Student: This site on a peptidase C39 domain-containing protein from Pseudomonadota mixes greasy side chains with charges and exposed backbone. How can a minibinder cover such a surface without stranding polar groups away from water?

The target is: MDYLSRLSFGFNKKLPVILQTEVAECGLACLTSILSYYGFHTDLRTLRQKYTLSLKGANLADIMRFGNEMNLTPRALRLELDELSNLQLPCILHWNLNHFVVLCSISKDSIVIMDPAVGMRKIKMDEVSQKFTGIALELFPNTHFEEKKKQRKSKYYLY

The starting binder is: MRKVRRFILTEPEIAAVGAGDLRIVEAVAEGFGITPEEAFSDLIDDAYDGVPYEDWAVQQRDRLRAAGRTSPRAGRAAELVERLL

Backbone model:
């Protein structure tokens, strides 16, 4: 009986919105969102405590190192805009030279991103061509990746 | 007919991407009158060809100094890049 694995699809495939509180946090926020998407439910505060950021934040190399330590195999790519549909989703896009966002989905004339600065956005391809630098980071769970449940203990005592 | 797709970034390319050192890229762009995105593209192209970021930055400083003979804008940018190195 495969009931439990069928139930887990919905929970493992939802990309949460993770909002940064400082400009330096965008990379970690993207990583937090992708970890939760694959079932390692955590938050930005927890990762901030685990990974000390410089004032400039996490660069691409840092995000790759942190992902690898969390058992997400990183693959950094440079690609043309018409190759976005070949990316494994969700992935991280280098954005506007100094920012990172999560690519959630791709349509014929737009994309949906999770932007740590503002939340979920639908971006038309004209703007994508102006903001996307051509650098993407795929993060994919390896065989050691372990889920961590969203354990919010909301104990409610009935009287 | 098919575009050649870049696949995996090299270590110099990875080191050039990030939440860091945008000030040198911006200074180079300002000095040459190009966009920061154009300067970034040049940096990544050179990194793919084995030119590390620091060598690229020195090369741009030297090019800006040469242009500075006729462009005060380029001369000031060369000084800024030098200070940031």
């Amino acid at each position: 009986m495969d009931y439990l694995s069928r139930l887990s699809f919905g929970f493992n495939k939802k990309l949460p919105v993770i909002l940064q509180t400082e400009v330096a946090e965008c990379g970690l926020a993207c990583l937090t969102s992708i970890l939760s998407y694959y079932g390692f439910h955590t938050d930005l505060r927890t990762l901030r405590q685990k990974y000390t950021l410089s004032l400039k934040g996490a660069n691409l190399a840092d995000i790759m190192r942190f992902g690898n330590e969390m058992n997400l195999t990183p693959r950094a790519l440079r690609l043309e805009l018409d190759e976005l549909s070949n990316l494994q989703l969700p992935c991280i896009l280098h954005w506007n030279l100094n920012h990172f966002v999560v690519l959630c989905s791709i349509s014929k004339d737009s994309i949906v991103i999770m932007d740590p600065a503002v939340g979920m956005r639908k971006i038309k391809m004209d703007e994508v061509s102006q903001k996307f630098t051509g650098i993407a980071l795929e993060l994919f769970p390896n065989t050691h990746f372990e889920e961590k449940k969203k354990q919010r203990k909301s104990k409610y005592y009935l009287y | 007919m098919r575009k050649v797709r870049r696949f995996i970034l090299t270590e110099p390319e990875i080191a050039a991407v990030g939440a860091g050192d945008l000030r040198i890229v911006e200074a180079v762009a300002e000095g040459f009158g190009i966009t920061p995105e154009e300067a970034f593209s040049d940096l990544i192209d050179d990194a793919y060809d084995g030119v590390p970021y620091e060598d690229w930055a020195v090369q741009q400083r030297d090019r800006l100094r040469a242009a500075g003979r006729t462009s005060p804008r380029a001369g000031r940018a060369a000084e800024l890049v030098e200070r940031l190195l």

Tutor: We can compare variants, each against the parent, the best design so far. All structures and binding outcomes here come from a predictive model, not from measurement.

Student: The first step is V17->F. In the binder's first helix, V17 touches target L60, H94 and I135 and shares a backbone hydrogen bond with L60.

Tutor: Predicted binding is greatly reduced, and no reliable pose emerges. The ring is probably too large for the space valine fills.

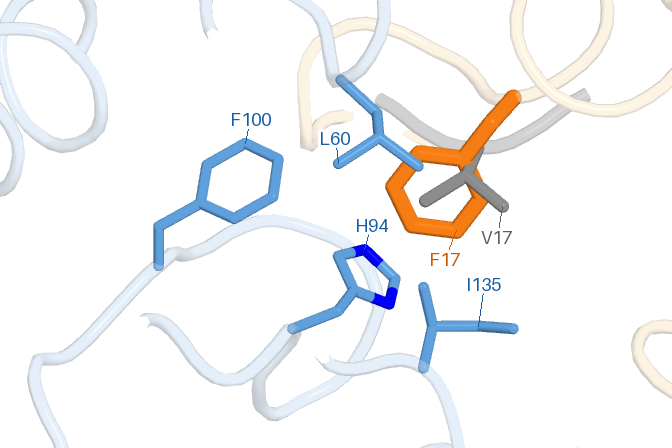
V17->F beside target L60, H94, F100 and I135, with the old side chain gray, the new one orange and target residues blue. Throughout, dashed lines are the polar contacts of just the one model drawn; the text follows the consensus of the predictions, so the two can differ.

Student: What about E13->K, in the same helix? The glutamate only grazes target R78.

Tutor: It ranks far lower, with no convincing placement. Lysine may repel the arginine, though so faint a contact hardly explains so large a loss.

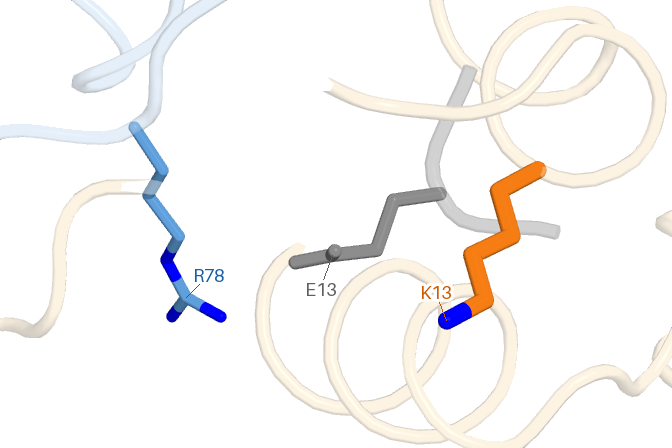
E13->K near target R78.

Student: And L9->K/F40->E? Binder L9, in a loop, hydrogen-bonds to target A76 backbone to backbone and touches A76, L77, R78 and I135. Binder F40, in helix 3, meets target H94, L97, T133 and I135.

Tutor: The pair is predicted to be very damaging, leaving the complex uncertain. Burying charges on largely nonpolar surfaces is likely costly, but either edit could be responsible.

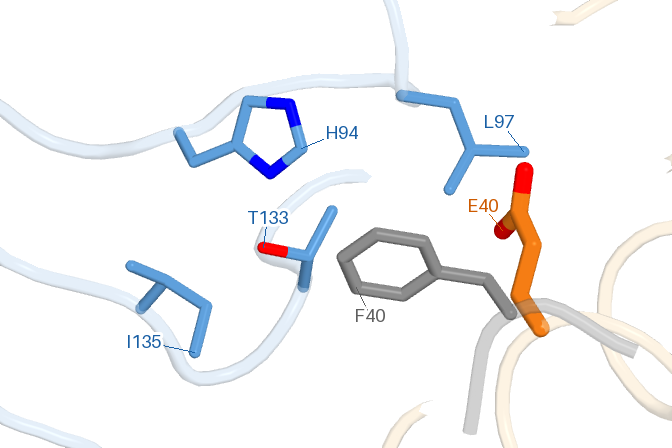
F40->E, laid onto the parent's pose, with target H94, L97, T133 and I135.

Student: In D21->R/E37->S, the loop aspartate skims target K56, and the helix 3 glutamate rests on target L97.

Tutor: This is a poorer predicted binder. Neither replacement keeps a steady contact, although binder R6 and V25 gain contacts with target E83 and L97, respectively. The two edits' effects cannot be separated.

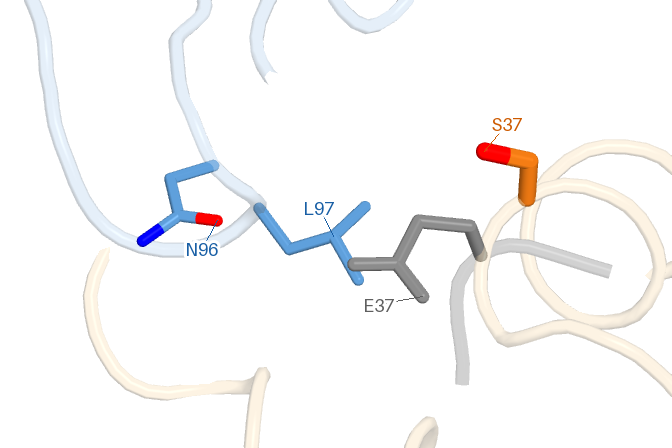
E37->S with target N96 and L97.

Student: What does I44->S do? That helix 3 isoleucine lies against target R78.

Tutor: Predicted binding is sharply reduced, without a dependable pose. Arginine has a hydrocarbon stem, which serine is probably too small and polar to cover.

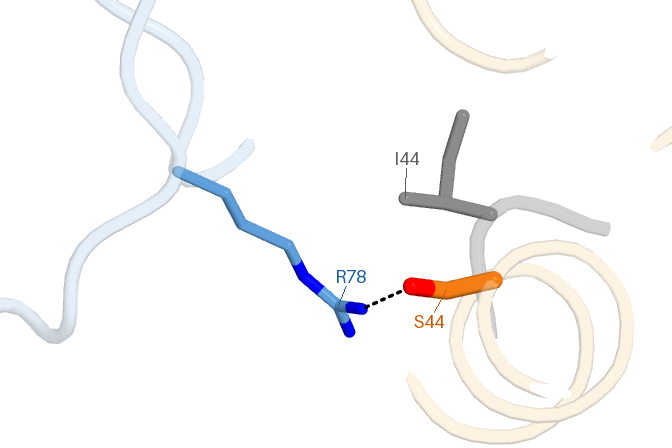
I44->S beside target R78.

Student: Take V17->F/G18->H. The valine sits on target L60, H94 and I135, while the glycine just brushes target N59, L60, H94, L97 and F100.

Tutor: It ranks far lower and cannot be placed with confidence. The phenylalanine does that alone, so we learn little about histidine.

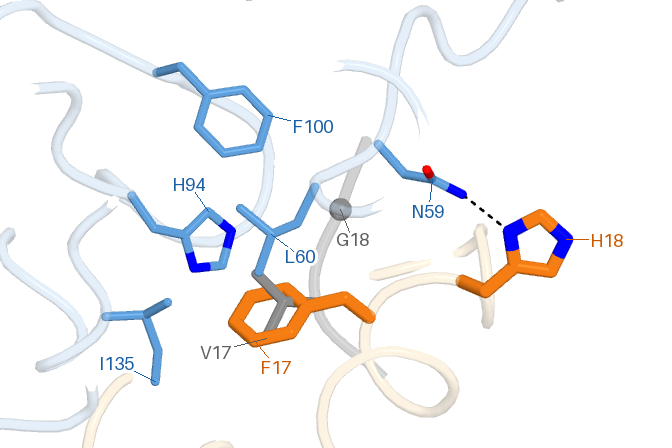
V17->F/G18->H with target N59, L60, H94, F100 and I135.

Student: How about L43->M/I44->M? Binder L43 has no steady target partner, and I44 leans on target R78.

Tutor: Predicted binding is essentially unchanged, so the starting design remains the parent. Binder M43 stays unengaged, M44 reaches target I135, binder E13 forms a salt bridge with target R78, and binder V17 meets target F100. Position 44 seems to accept another sizeable hydrophobic side chain.

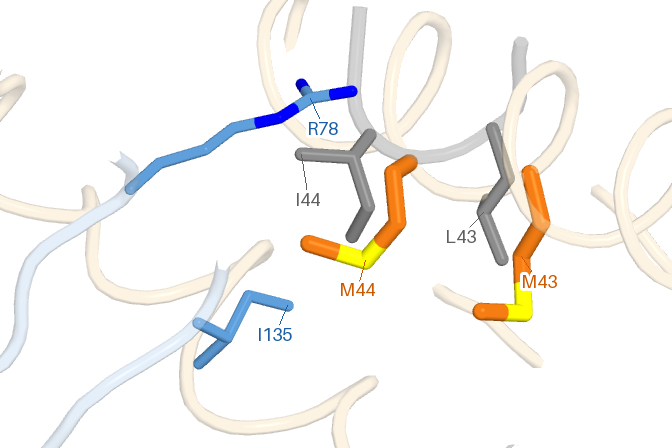
L43->M/I44->M with target R78 and I135.

Student: Next is G18->D/E26->R. The glycine has only those light contacts around target L60, and the glutamate, in helix 2, has no steady ones.

Tutor: Predicted binding is greatly improved, and this becomes the parent. Binder D18 nestles against target N59 and L60 and hydrogen-bonds to the backbone of L60 and A61. Those two begin a helix, where free backbone NH groups suit a carboxylate. Binder R26 merely grazes target N96, so aspartate looks the likelier contributor, though no variant isolates it. Binder E37 also reaches target Q130, and binder S41 adds a backbone hydrogen bond with target R78.

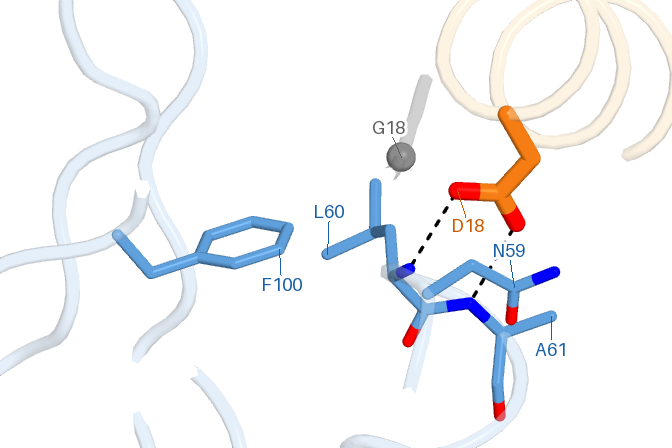
G18->D with target N59, L60, A61 and F100.

Student: From that parent, what of I14->S/E37->D? The helix 1 isoleucine covers target L60, A61 and M64, and the glutamate touches target Q130.

Tutor: Together they are predicted to be very harmful. Binder S14 gains a backbone hydrogen bond with target A61 but gives up M64, and binder D37 scarcely reaches target S129. Despite new backbone bonds nearby, binder D18 loses its hydrogen bonds. Shrinking position 14 may shift the helix, though the other edit could matter too.

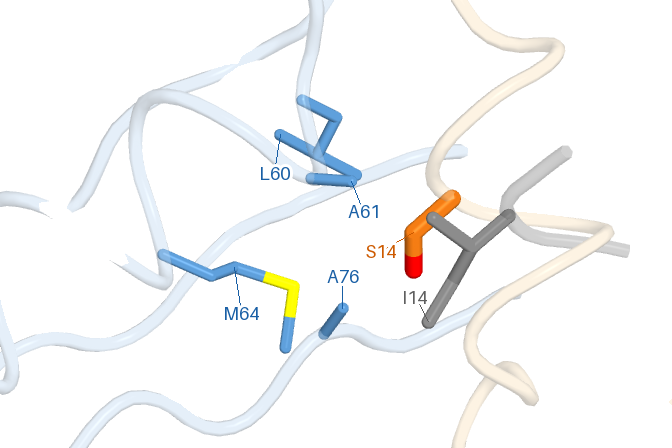
I14->S with target L60, A61, M64 and A76.

Student: And E13->P, where the glutamate still only skims target R78?

Tutor: That gives a much poorer predicted binder with no trustworthy pose. Proline may distort helix 1. Since lysine also fares badly, losing the negative charge could be a shared cause.

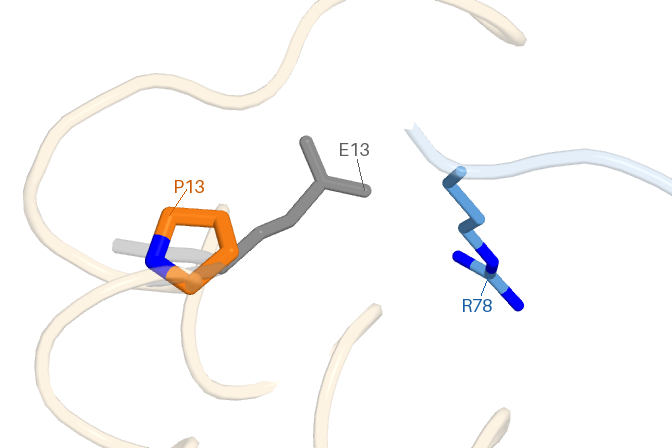
E13->P near target R78.

Student: What happens with I44->Q, at the isoleucine lying on target R78?

Tutor: It ranks far lower, again without a settled pose. Glutamine is about methionine's size, so the variants here suggest that nonpolar character matters more than length.

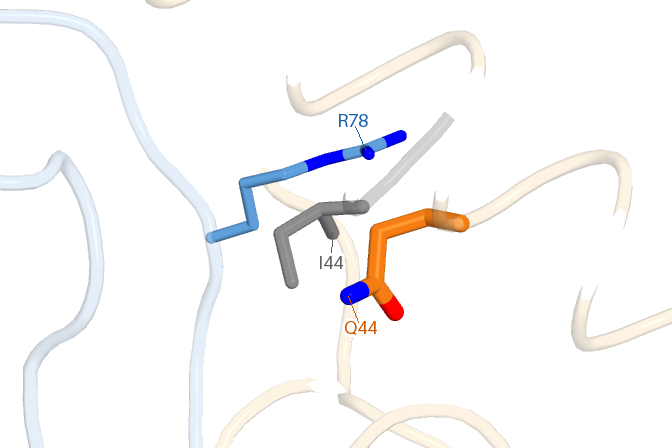
I44->Q beside target R78.

Student: Consider E37->N alone, replacing the glutamate that rests against target Q130.

Tutor: The edit is predicted to be advantageous and is carried forward. Binder N37 hydrogen-bonds to the backbone of target S129, Q130 and F132. Its amide can donate hydrogen bonds to carbonyls, which a carboxylate cannot, and that probably explains the gain. Binder R26 also bonds to the backbone of target N96, while binder V17 and L22 lose touch with target H94 and L97, respectively.

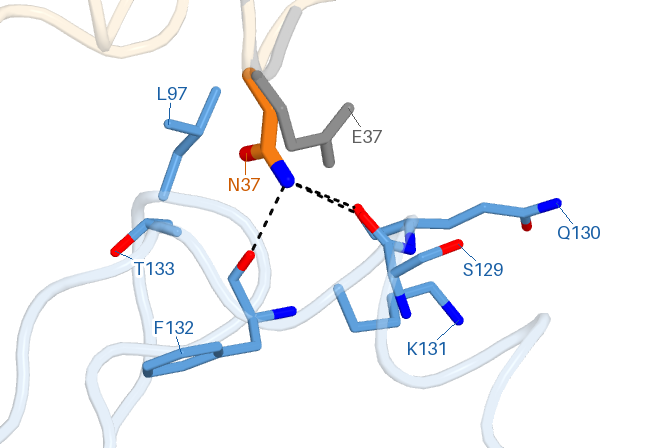
E37->N with target L97 and S129 through T133.

Student: In I14->M/S41->T, the isoleucine contacts target L60, A61 and M64, and the helix 3 serine hydrogen-bonds with target R78.

Tutor: Predicted binding is reduced. Binder M14 keeps only target M64, and binder T41 hardly meets target R78, which now pairs with binder E13. Binder N37 loses its bond to target Q130. Either altered shape might spoil a close fit.

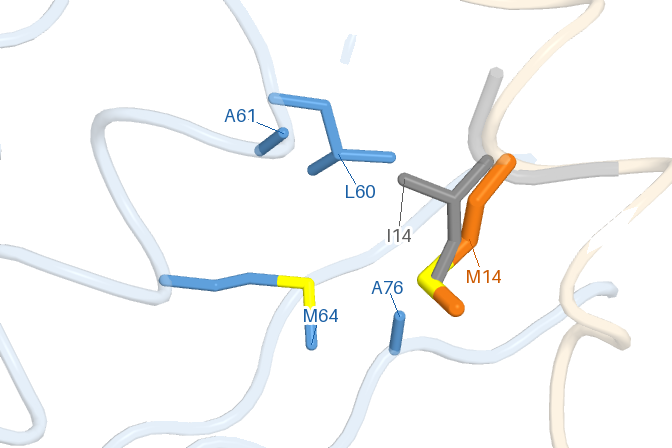
I14->M with target L60, A61, M64 and A76.

Student: What about R6->M/L22->A? The arginine, on the binder's strand, brushes target R78, and the helix 2 leucine touches target N98.

Tutor: This ranks higher and becomes the parent. Binder M6 settles among target L77, L79, E83 and N86, and binder A22 touches target L97. Binder V17 regains target H94, and binder R26 adds a hydrogen bond to target N96. Methionine plausibly suits those leucines better than a charge does, and alanine may let helix 2 sit closer, but neither is tried alone.

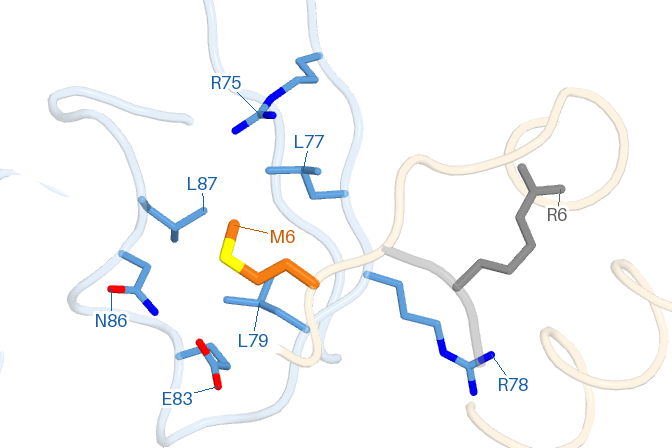
R6->M, with the old binder laid onto the new pose, among target L77, R78, L79, E83 and N86.

Student: Then A22->M/F40->I? The alanine touches target L97, and the phenylalanine spans target H94, L97, T133 and I135.

Tutor: The combination is predicted to be severely damaging. Binder M22 reaches target H94, L97 and N98, but binder I40 retains only target T133 and I135, and binder V17 leaves target L60 and H94. Losing the ring, crowding at position 22, or both may loosen the central packing.

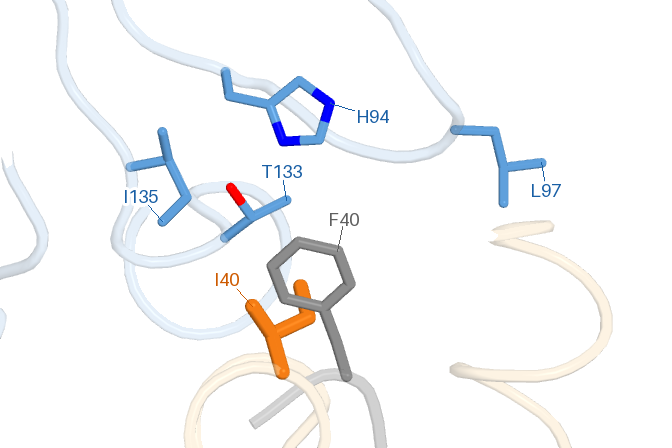
F40->I with target H94, L97, T133 and I135.

Student: And L9->E/V17->I? The leucine bonds to target A76's backbone and contacts A76, L77, R78 and I135. The valine touches target L60, H94 and I135.

Tutor: It is a poorer predicted binder, so the parent stays. Binder E9 has no lasting contact, and binder I17 misses target H94. The backbone bond to target R78 passes from binder F7 to M6, which leaves target L77 and L79. The strand may slip without its leucine anchor, though the edits are not separated.

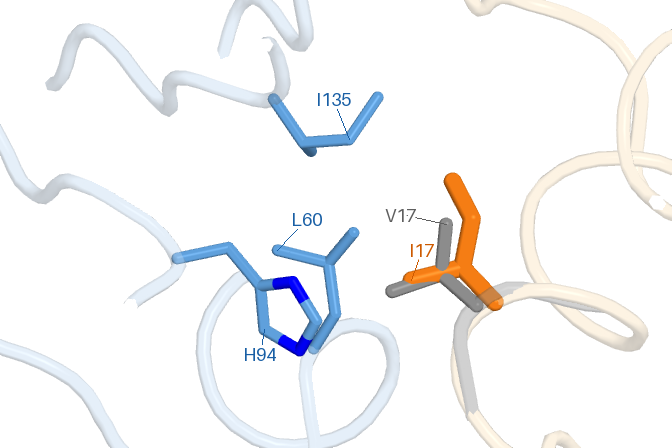
V17->I with target L60, H94 and I135.

Student: Which design is best overall?

Tutor: The one carrying R6->M/G18->D/L22->A/E26->R/E37->N. It ranks far higher than the start, with a confidently predicted interface.

Its sequence is: MRKVRMFILTEPEIAAVDAGDARIVRAVAEGFGITPNEAFSDLIDDAYDGVPYEDWAVQQRDRLRAAGRTSPRAGRAAELVERLL

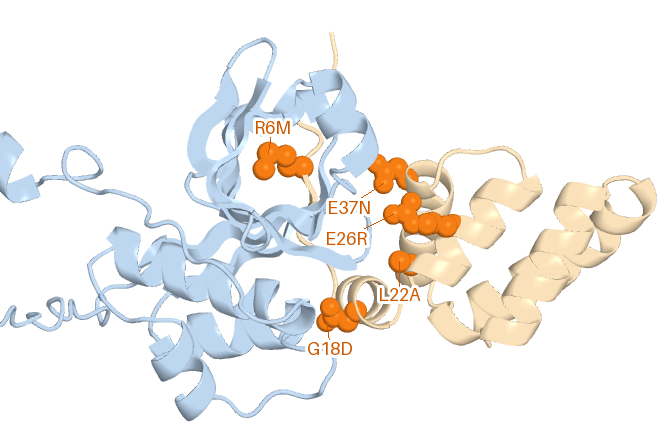
The whole final complex, with the target pale blue, the binder pale orange and side chains that differ from the start as orange spheres.

Student: So what does this target want from a binder?

Tutor: The predictions favor a closely fitted nonpolar core, with binder L9, I14, V17 and F40 covering the surface around target L60, M64, A76, H94 and I135. Beside it, they favor methionine at binder position 6 together with a small residue at 22.

Around the core, they favor polar groups that meet the target's backbone: binder D18 at target L60 and A61, binder N37 at target S129 and F132, and binder R26 at target N96. Target R78 receives a backbone bond from binder F7, hydrogen bonds from S41, a salt bridge from D45 and nonpolar cover from I44.

They argue against phenylalanine at binder position 17, lysine or proline at 13, and polar residues at 44. Less certainly, because those edits come in pairs, they also disfavor charges at 9 or 40, reshaping I14 or S41, and giving up the ring of F40.